The starting design is an antibody Fv set against Gar1, a protein of the H/ACA RNA-protein complex, from a Thermoproteota archaeon. Its light chain (LC) lies along the target's N-terminal strand, while its heavy chain (HC) meets a neighboring loop and reaches a helix near the C-terminus. All structures and binding outcomes here come from a model, not from measurement.

Target: MRRFGRIVKVTRSRNFLIKLYTKIEKDPKDLKVVTRKMEIIGVVRDVIGRVEKPYALVKVLVPLHLAEDYIGADTYLLSKEEEKKLLRRSSNV

Starting design: VH: QVQLVESGGGLIQPGGSLRLSCAVSGFTVSKRDMTWVRQAPGKGLEWVSVIITVGRTFYADSVVGRFTISRDNSKNTLYLQMNSLRAEDTAVYYCASPEGYEPPNDSLAYWGQGTLVTVSS VL: DIQMTQSPSTLSASVGDRVTITCRASQSIAKFLAWYQQKPGKAPKLLIYDASSLQSGVPSRFSGSGSGTEFTLTISSLQPDDFATYYCQQLQYFPNHTFGQGTKVDIK

Computed backbone of the complex, before any changes:
């Protein structure tokens, strides 16, 4: 799992706006986003902004009344394989 | 004052088991990510395992299925249960932790002095 | 998994020398790099976090720089206490926070 960015706001379109820590070489669209607690909180919809200041729009998957509680959180990007591995471990408890 | 003290190392046969302990003082063991790092004689540092604050555990590929990280809050102690030990597991084992700030600094600010595990026939 | 490669593997230096150690990541790790010092028979000691931030209690002769894939640790004037092995560690990719193989600084 790679560090993705920091949540800066919740948009009116019910997305997390995430300030990315670095350029994303491979298109992250449709990948899941987790917190440090390994809770899936969103799915990537788009990467926007300038090359030196990239942001991601991430569809909120947590209950909307809790979404603003995530502002300031560090996030991680899951590959499809990592998501599968994470869900498999949860099934085995 | 933060202090981490490992114990439980020793000489063990291949296929044997050991449980390492890390006694934690200066913070509550469940309030920080807790990490095991090992160092084979004359070699570099190798990440082994981490337990994060919510209790999820992660392992290096070389130890997954054989080692189990855990903690006991009543004793403020971190554990590493090592099963099916191999010669390549011979190392000094360190417990380590970050400063415990809520943010991105995962750098290992605190280290124990280590405990030696020797796996030999 | 990400590879961390240090150079040189070993160097010899005299007290008072300026020492530079390089760490290269196989992929961008942004600023998420730490430097550690380890003396024989001792635990590692954190020197630098976030590539360039000096850990509390570390002498100001230590400094770090770099971002992305290339990082340096500099000791501006080597002291007798600085003969040790130095490790970099990446903290961008969780959970395997990979260490470099180490750089040994020996007395000339």
């Amino acid at each position: 799992m790679r560090r993705f960015g920091r949540i800066v706001k919740v948009t009116r379109s019910r997305n997390f706006l995430i300030k990315l820590y670095t350029k994303i070489e491979k298109d992250p669209k449709d990948l899941k986003v987790v917190t440090r607690k390994m809770e899936i909180i969103g799915v990537v919809r788009d990467v926007i902004g300038r090359v030196e200041k990239p942001y991601a729009l991430v569809k909120v998957l947590v209950p909307l009344h809790l979404a603003e509680d995530y502002i300031g959180a560090d996030t991680y990007l899951l590959s499809k394989e990592e998501e599968k591995k994470l869900l498999r471990r949860s099934s085995n408890v | 004052q933060v202090q981490l003290v490992e114990s439980g190392g020793g000489l063990i046969q291949p296929g044997g088991s050991l449980r390492l302990s890390c006694a934690v003082s200066g913070f509550t063991v469940s309030k920080r990510d807790m990490t095991w790092v090992r160092q084979a004689p004359g070699k570099g540092l190798e990440w082994v395992s981490v337990i994060i604050t919510v209790g999820r555990t992660f392992y290096a590929d070389s130890v997954v299925g054989r080692f189990t990280i855990s903690r006991d809050n009543s004793k403020n102690t971190l554990y590493l249960q090592m099963n099916s030990l191999r010669a390549e597991d011979t190392a000094v084992y360190y417990c380590a932790s970050p400063e415990g700030y809520e943010p991105p600094n995962d750098s290992l600010a605190y280290w124990g002095q280590g405990t030696l595990v020797t796996v030999s026939s | 998994d990400i590879q961390m490669t240090q150079s040189p593997s070993t160097l010899s230096a005299s007290v008072g020398d300026r020492v530079t150690i390089t760490c290269r990541a196989s992929q961008s790790i942004a600023k998420f790099l730490a430097w550690y010092q380890q003396k024989p028979g001792k635990a590692p000691k954190l020197l630098i976090y976030d590539a360039s931030s000096l850990q509390s209690g570390v002498p100001s002769r230590f400094s770090g720089s770099g971002s992305g894939t290339e990082f340096t640790l500099t000791i501006s004037s080597l002291q007798p206490d600085d003969f040790a092995t130095y490790y970099c560690q990446q903290l961008q990719y969780f959970p395997n926070h990979t260490f470099g193989q180490g750089t040994k600084v020996d007395i000339k």

Numbering is sequential along each chain. Antibody residues carry HC or LC, and unlabeled residues are the target's.

In CDR-L3, LC Gln92 and LC Phe94 pair backbone to backbone with Arg3 and Met1, and nearby LC Phe32 rests against Arg3 and Tyr21. HC Asp33 forms a salt bridge with Arg36, while HC Asp106 bridges both Arg3 and Arg36. CDR-H2 covers Lys37 and Met38 and hydrogen bonds to Arg89.

The first design combines HC P103S, LC F32L and LC F94L, and its predicted affinity is far lower. The model cannot place it reliably. HC Pro103 had no steady contact, but both phenylalanines did, with LC Phe94 nestled among Met1, Arg36, Met38 and Tyr76. Leucine may be too small to replace these rings.

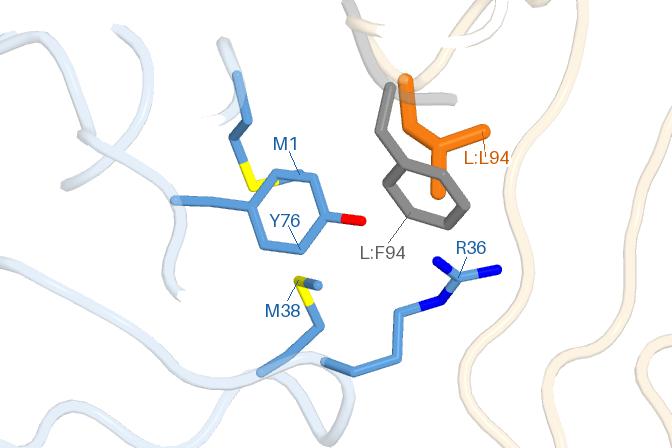
LC F94L laid onto the parent's pose near Met1, Arg36, Met38 and Tyr76, with the old side chain gray, the new one orange and target residues blue. Dashes in these pictures mark polar contacts in a single prediction; the text follows the consensus of the predictions, so the two can differ.

With HC I52L, HC T57V and HC P103K, the design is expected to be a weaker binder. HC position 52 stays marginal and HC Lys103 finds no partner. The clearest loss is the backbone hydrogen bond from HC position 57 to Arg89, perhaps because valine shifts the loop.

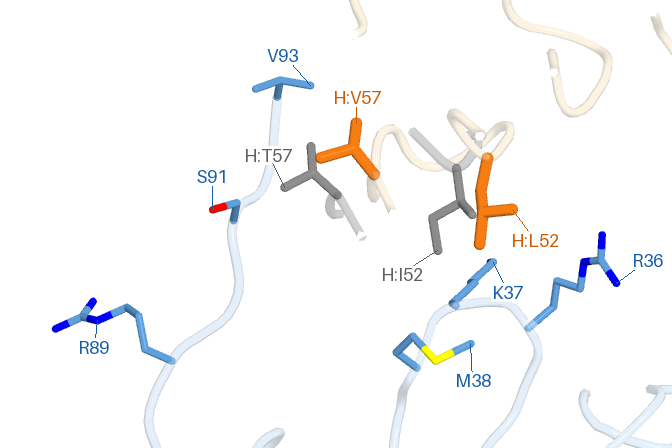
HC I52L and HC T57V, with Arg36, Lys37, Met38 and Arg89.

Pairing HC R56S with LC N96V is predicted to destabilize the complex severely. No trustworthy pose emerges. Serine is probably too short to cover Met38 as HC Arg56 did, though LC Asn96, which had no steady contact, could matter for loop shape.

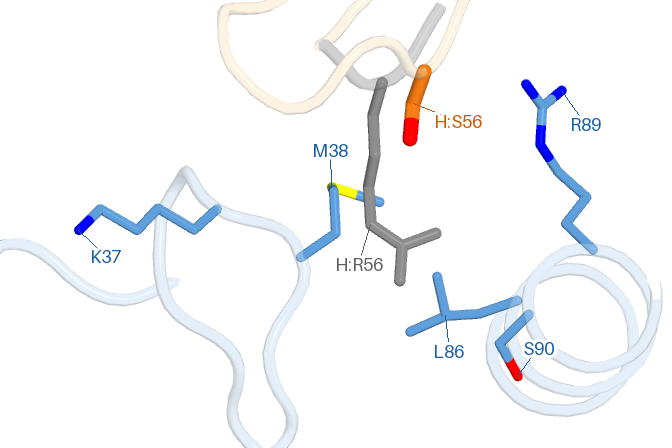
HC R56S, with Lys37, Met38, Leu86 and Arg89.

Next come HC I52V and HC D106G, and predicted affinity is lower. Glycine gives up the salt bridges to Arg3 and Arg36, and HC Pro104, LC Leu91 and LC Phe94 also lose contacts. Since HC Ile52 only grazed the target, the missing acid is the likelier cause.

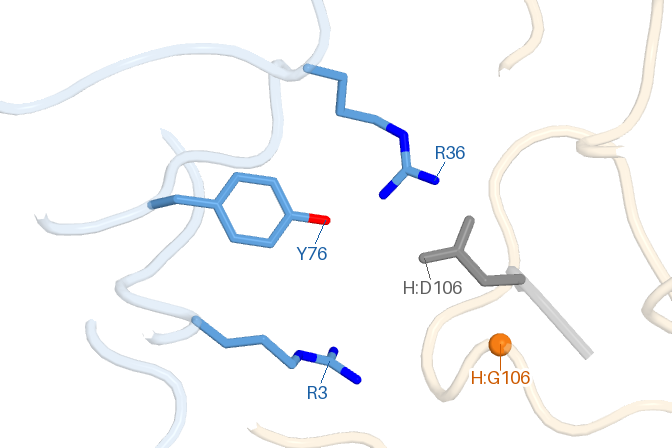
HC D106G, with Arg3, Arg36 and Tyr76.

HC P104Y together with LC F32Y is expected to make a much weaker binder. HC Tyr104 trades proline's contact with Asp74 for contacts with Arg3 and Arg36, including hydrogen bonds to Arg36 and Tyr76. LC Tyr32 keeps Arg3 but loses Tyr21, so its added hydroxyl may fit poorly.

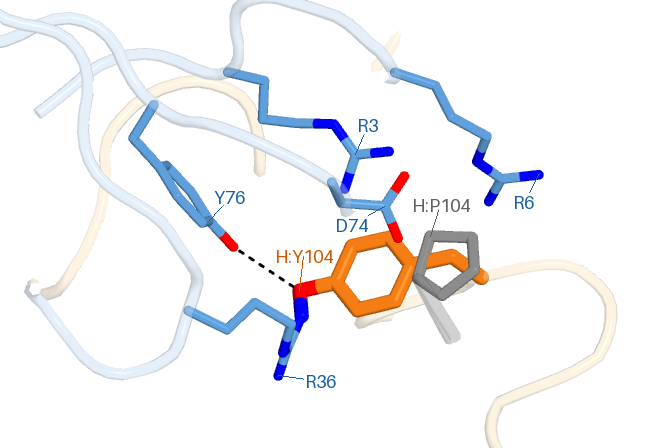
HC P104Y, with Arg3, Arg36, Asp74 and Tyr76.

The same HC P104Y, now with LC Y93D, gives higher predicted affinity. HC Tyr104 leans on Arg36 and makes a backbone hydrogen bond to Arg3. LC Asp93 gives up tyrosine's contact with Arg2 and bonds to the Met1 backbone, while LC Gln27, LC Ser28 and LC Gln92 all pick up Arg2. An acid plausibly suits this basic strand, and the contrast with the previous design casts suspicion on LC F32Y. This becomes the parent sequence.

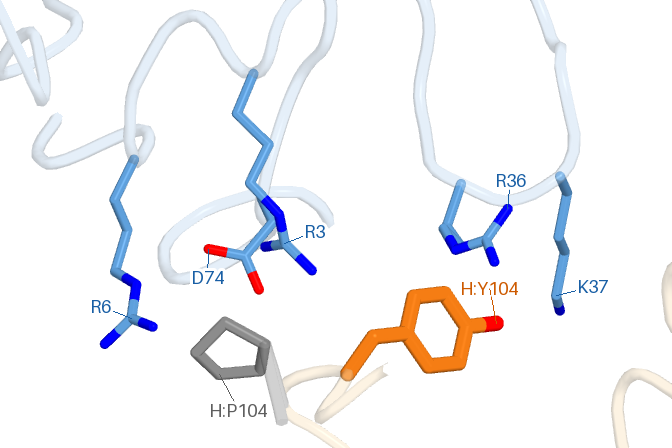
HC P104Y, with Arg3, Arg6, Arg36 and Asp74.

A design carrying HC D33L and LC Q92V is expected to bind more weakly. HC Leu33 cannot form the salt bridge to Arg36. LC Val92 keeps the backbone pairing with Arg3 but loses glutamine's additional hydrogen bond, and LC Leu91 lets go of Arg3 too. Either mutation could be responsible.

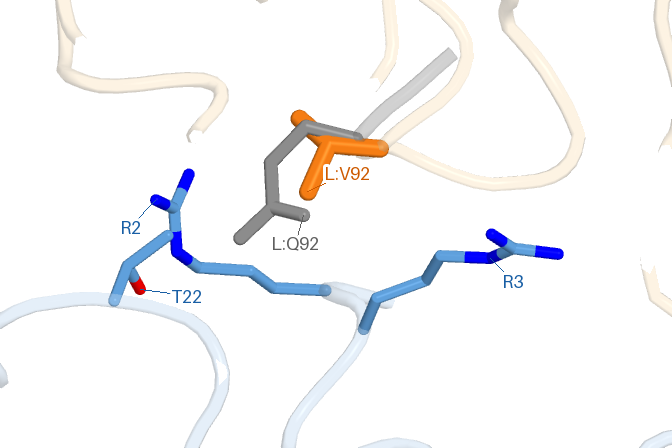
LC Q92V, with Arg2, Arg3 and Thr22.

HC R56L, HC F58W and LC S28V are together predicted to stabilize the complex. HC Leu56 keeps Met38 and adds Arg89, while the larger HC Trp58 extends from Met38 to Met1 and Arg89. LC Val28 retains the backbone bond to Arg2 and gains Thr22. Broader nonpolar contact, with less positive charge near Arg89, seems to outweigh LC Asp93 losing its Met1 bond and LC Gln92 fitting less closely against Arg3. All three mutations join the parent sequence.

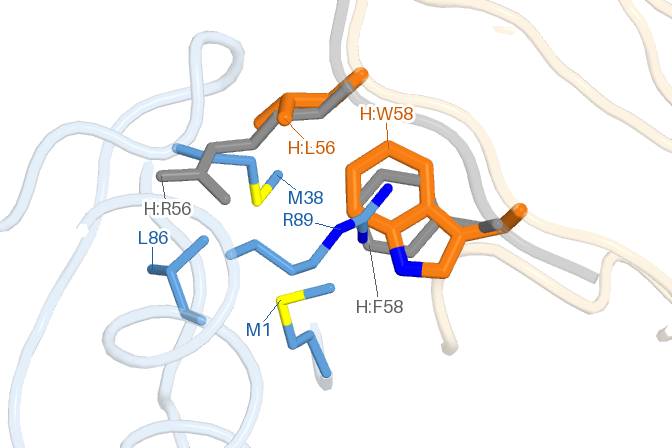
HC R56L and HC F58W, with Met1, Met38, Leu86 and Arg89.

With LC Q92R and LC F94I, predicted affinity falls sharply. The backbone pairing survives, but LC Arg92 puts a positive charge beside Arg2, and LC Ile94 touches Arg36 instead of Met38. CDR-H2 also shifts, losing its hydrogen bond to Arg89. Repulsion and poorer filling may both contribute.

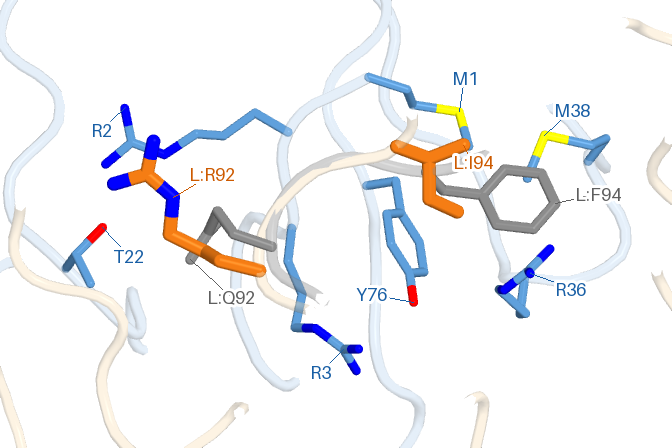
LC F94I and LC Q92R, with Met1, Arg2, Arg3, Met38 and Tyr76.

Combining HC Y104N and LC F32I is expected to yield a far weaker binder. HC Tyr104 was by now resting on Asp74. Asparagine keeps that contact and adds Arg6 and hydrogen bonds involving Arg3, Gly72 and Asp74, while LC Ile32 still reaches Arg3 and Tyr21. HC Leu56 slips off Arg89, but the contacts hardly explain so large a drop.

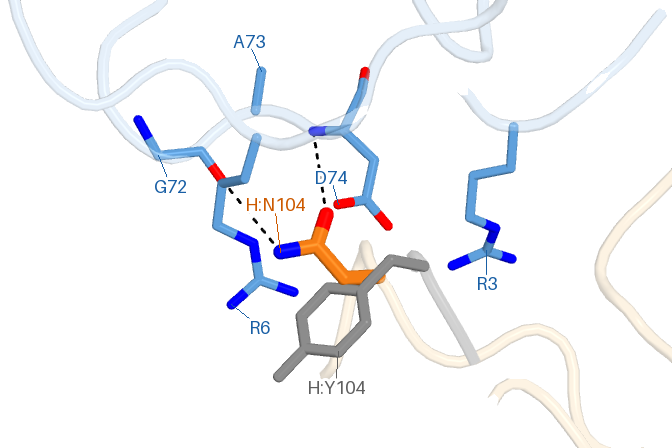
HC Y104N, with Arg3, Arg6, Gly72 and Asp74.

For HC D33E with LC F32M, predicted affinity is much lower. HC Glu33 preserves the Arg36 salt bridge, and LC Met32 keeps both of phenylalanine's partners. The contacts offer no explanation, though a flexible chain may support Arg3 and Tyr21 less well than a flat ring.

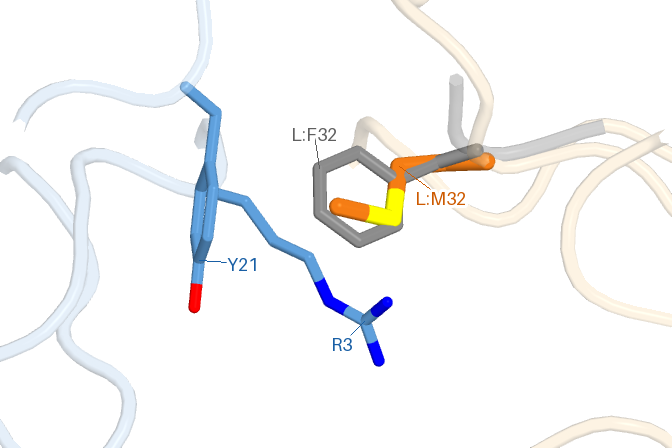
LC F32M, with Arg3 and Tyr21.

HC L56K, HC T57L and LC F32S are predicted to destabilize the complex greatly. The model finds no dependable arrangement. Lysine returns positive charge to the area near Arg89, leucine replaces the threonine bonded to that residue, and serine removes the ring beside Tyr21.

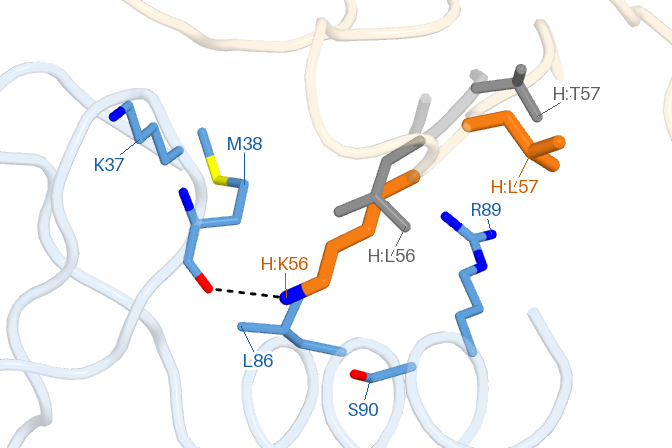
HC L56K and HC T57L, with Lys37, Met38, Leu86 and Arg89.

The design with HC L56V and LC F32D is expected to be a much weaker binder. Its pose is also uncertain. Valine may fall short of Met38 and Arg89, and aspartate, despite the nearby Arg3, offers little surface to Tyr21.

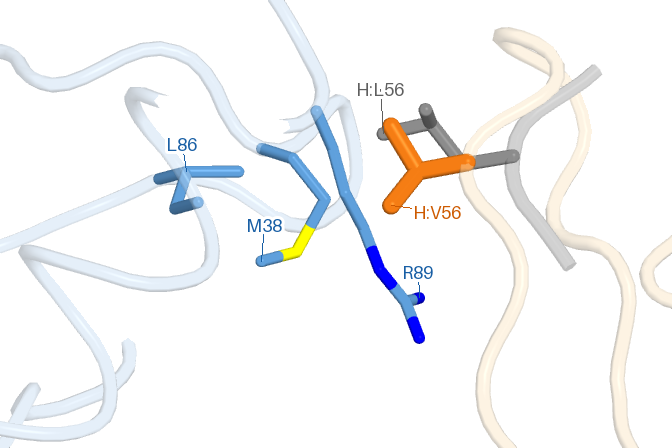
HC L56V, with Met38, Leu86 and Arg89.

Introducing HC I52L and LC I29T lowers predicted affinity. HC position 52 switches from Lys37 to Met38, while LC position 29 only brushes Arg2 before and after. These small changes explain little, and the isoleucines may instead help shape their loops.

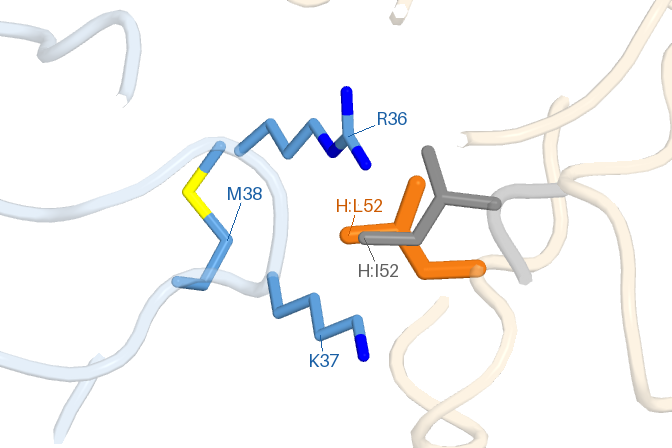
HC I52L, with Arg36, Lys37 and Met38.

With HC D33S and HC T57N, predicted affinity is about the same, and the parent sequence stays. HC Asn57 keeps the backbone bond to Arg89, but HC Ser33 loses the Arg36 salt bridge. That bridge appears dispensable, unless the asparagine compensates for it.

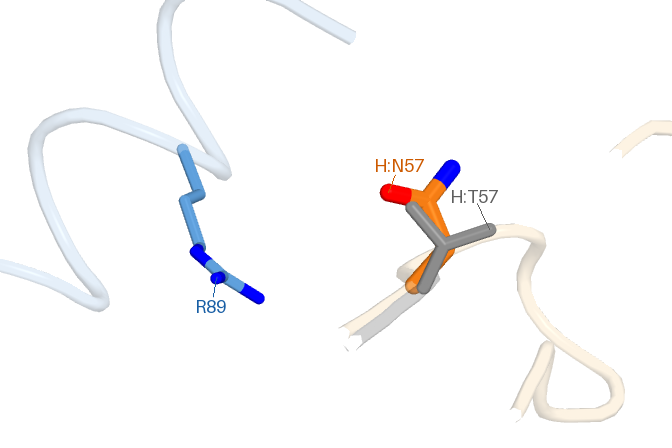
HC T57N, with Arg89.

HC I52S, LC I29L and LC F94L are expected to weaken binding greatly. HC Ser52 loses Lys37, and LC Leu29 no longer reaches Arg2. LC Leu94 holds Met1 and Tyr76 but misses Met38, as isoleucine did, and HC Trp58 leaves Arg89. The nonpolar cluster around the methionines seems to loosen.

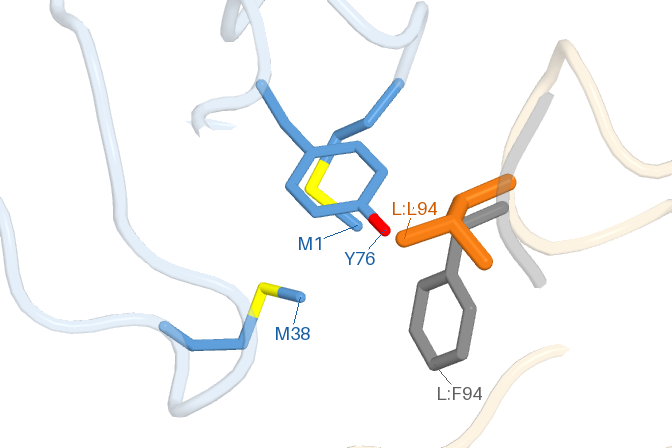
LC F94L, with Met1, Met38 and Tyr76.

Predicted affinity is far lower with HC V54T and HC W58H. HC Thr54 still touches Lys37, but the smaller, more polar HC His58 loses Met1, Met38 and Arg89. HC Thr57 and LC Phe94 also shed contacts, suggesting that tryptophan supports its neighbors.

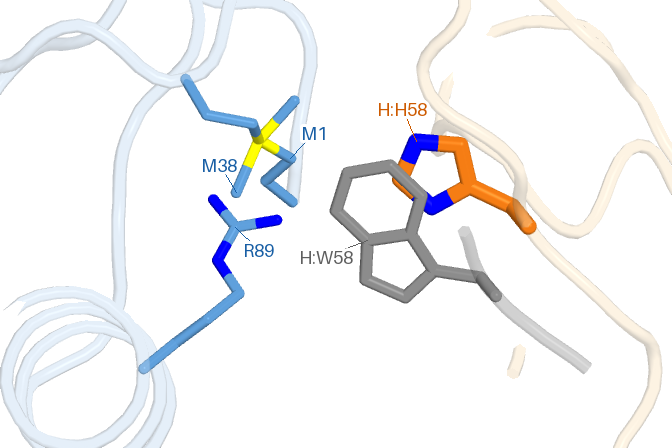
HC W58H, with Met1, Met38 and Arg89.

Bringing together HC Y104P and LC Q92M is expected to give a stronger binder. The restored HC Pro104 sits against Arg36, where tyrosine had been against Asp74. LC Met92 loses glutamine's extra hydrogen bond but keeps the backbone pairing and lies along both Arg2 and Arg3. Its flexible, uncharged chain plausibly suits their aliphatic stems. Both mutations are kept.

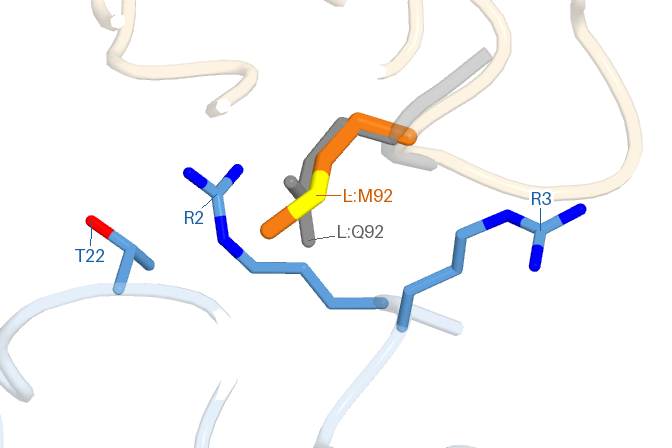
LC Q92M, with Arg2, Arg3 and Thr22.

This last design is the best overall, with a confidently modelled interface and a predicted affinity far above the start's. It differs from the start by HC R56L, HC F58W, LC S28V, LC Q92M and LC Y93D.

Final design: VH: QVQLVESGGGLIQPGGSLRLSCAVSGFTVSKRDMTWVRQAPGKGLEWVSVIITVGLTWYADSVVGRFTISRDNSKNTLYLQMNSLRAEDTAVYYCASPEGYEPPNDSLAYWGQGTLVTVSS VL: DIQMTQSPSTLSASVGDRVTITCRASQVIAKFLAWYQQKPGKAPKLLIYDASSLQSGVPSRFSGSGSGTEFTLTISSLQPDDFATYYCQQLMDFPNHTFGQGTKVDIK

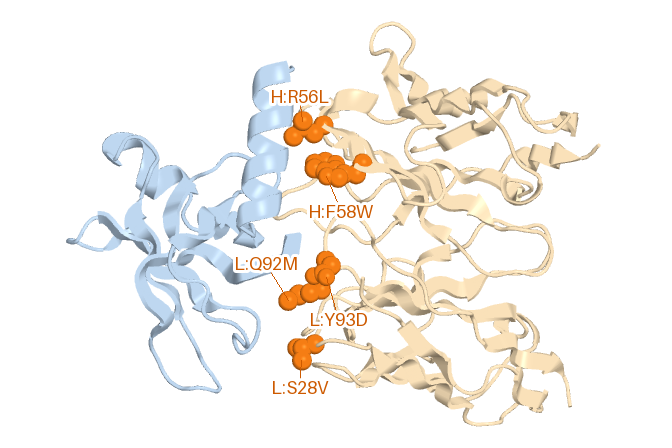
The whole final complex, with the target pale blue, the binder pale orange and side chains that differ from the start as orange spheres.

So what does Gar1 want? Mutations always came in groups, so individual roles are inferred. The predictions favor CDR-L3 backbone pairing with Met1 and Arg3, with methionine at LC 92 along the arginines, an acid at LC 93 and valine at LC 28 against Thr22. They favor a nonpolar cover over Met1 and Met38 made from LC Phe94, HC Trp58 and HC Leu56, with threonine or asparagine at HC 57 keeping the backbone bond to Arg89. Among the acids facing Arg36, HC Asp106, which also holds Arg3, appears to matter more than HC Asp33.

The predictions disfavor replacing LC Phe32 beside Arg3 and Tyr21, since every design that does so fares far worse, even when the contacts survive. They also argue against shrinking LC Phe94 or HC Trp58, changing HC Ile52, and placing positive charge near Arg2 or Arg89.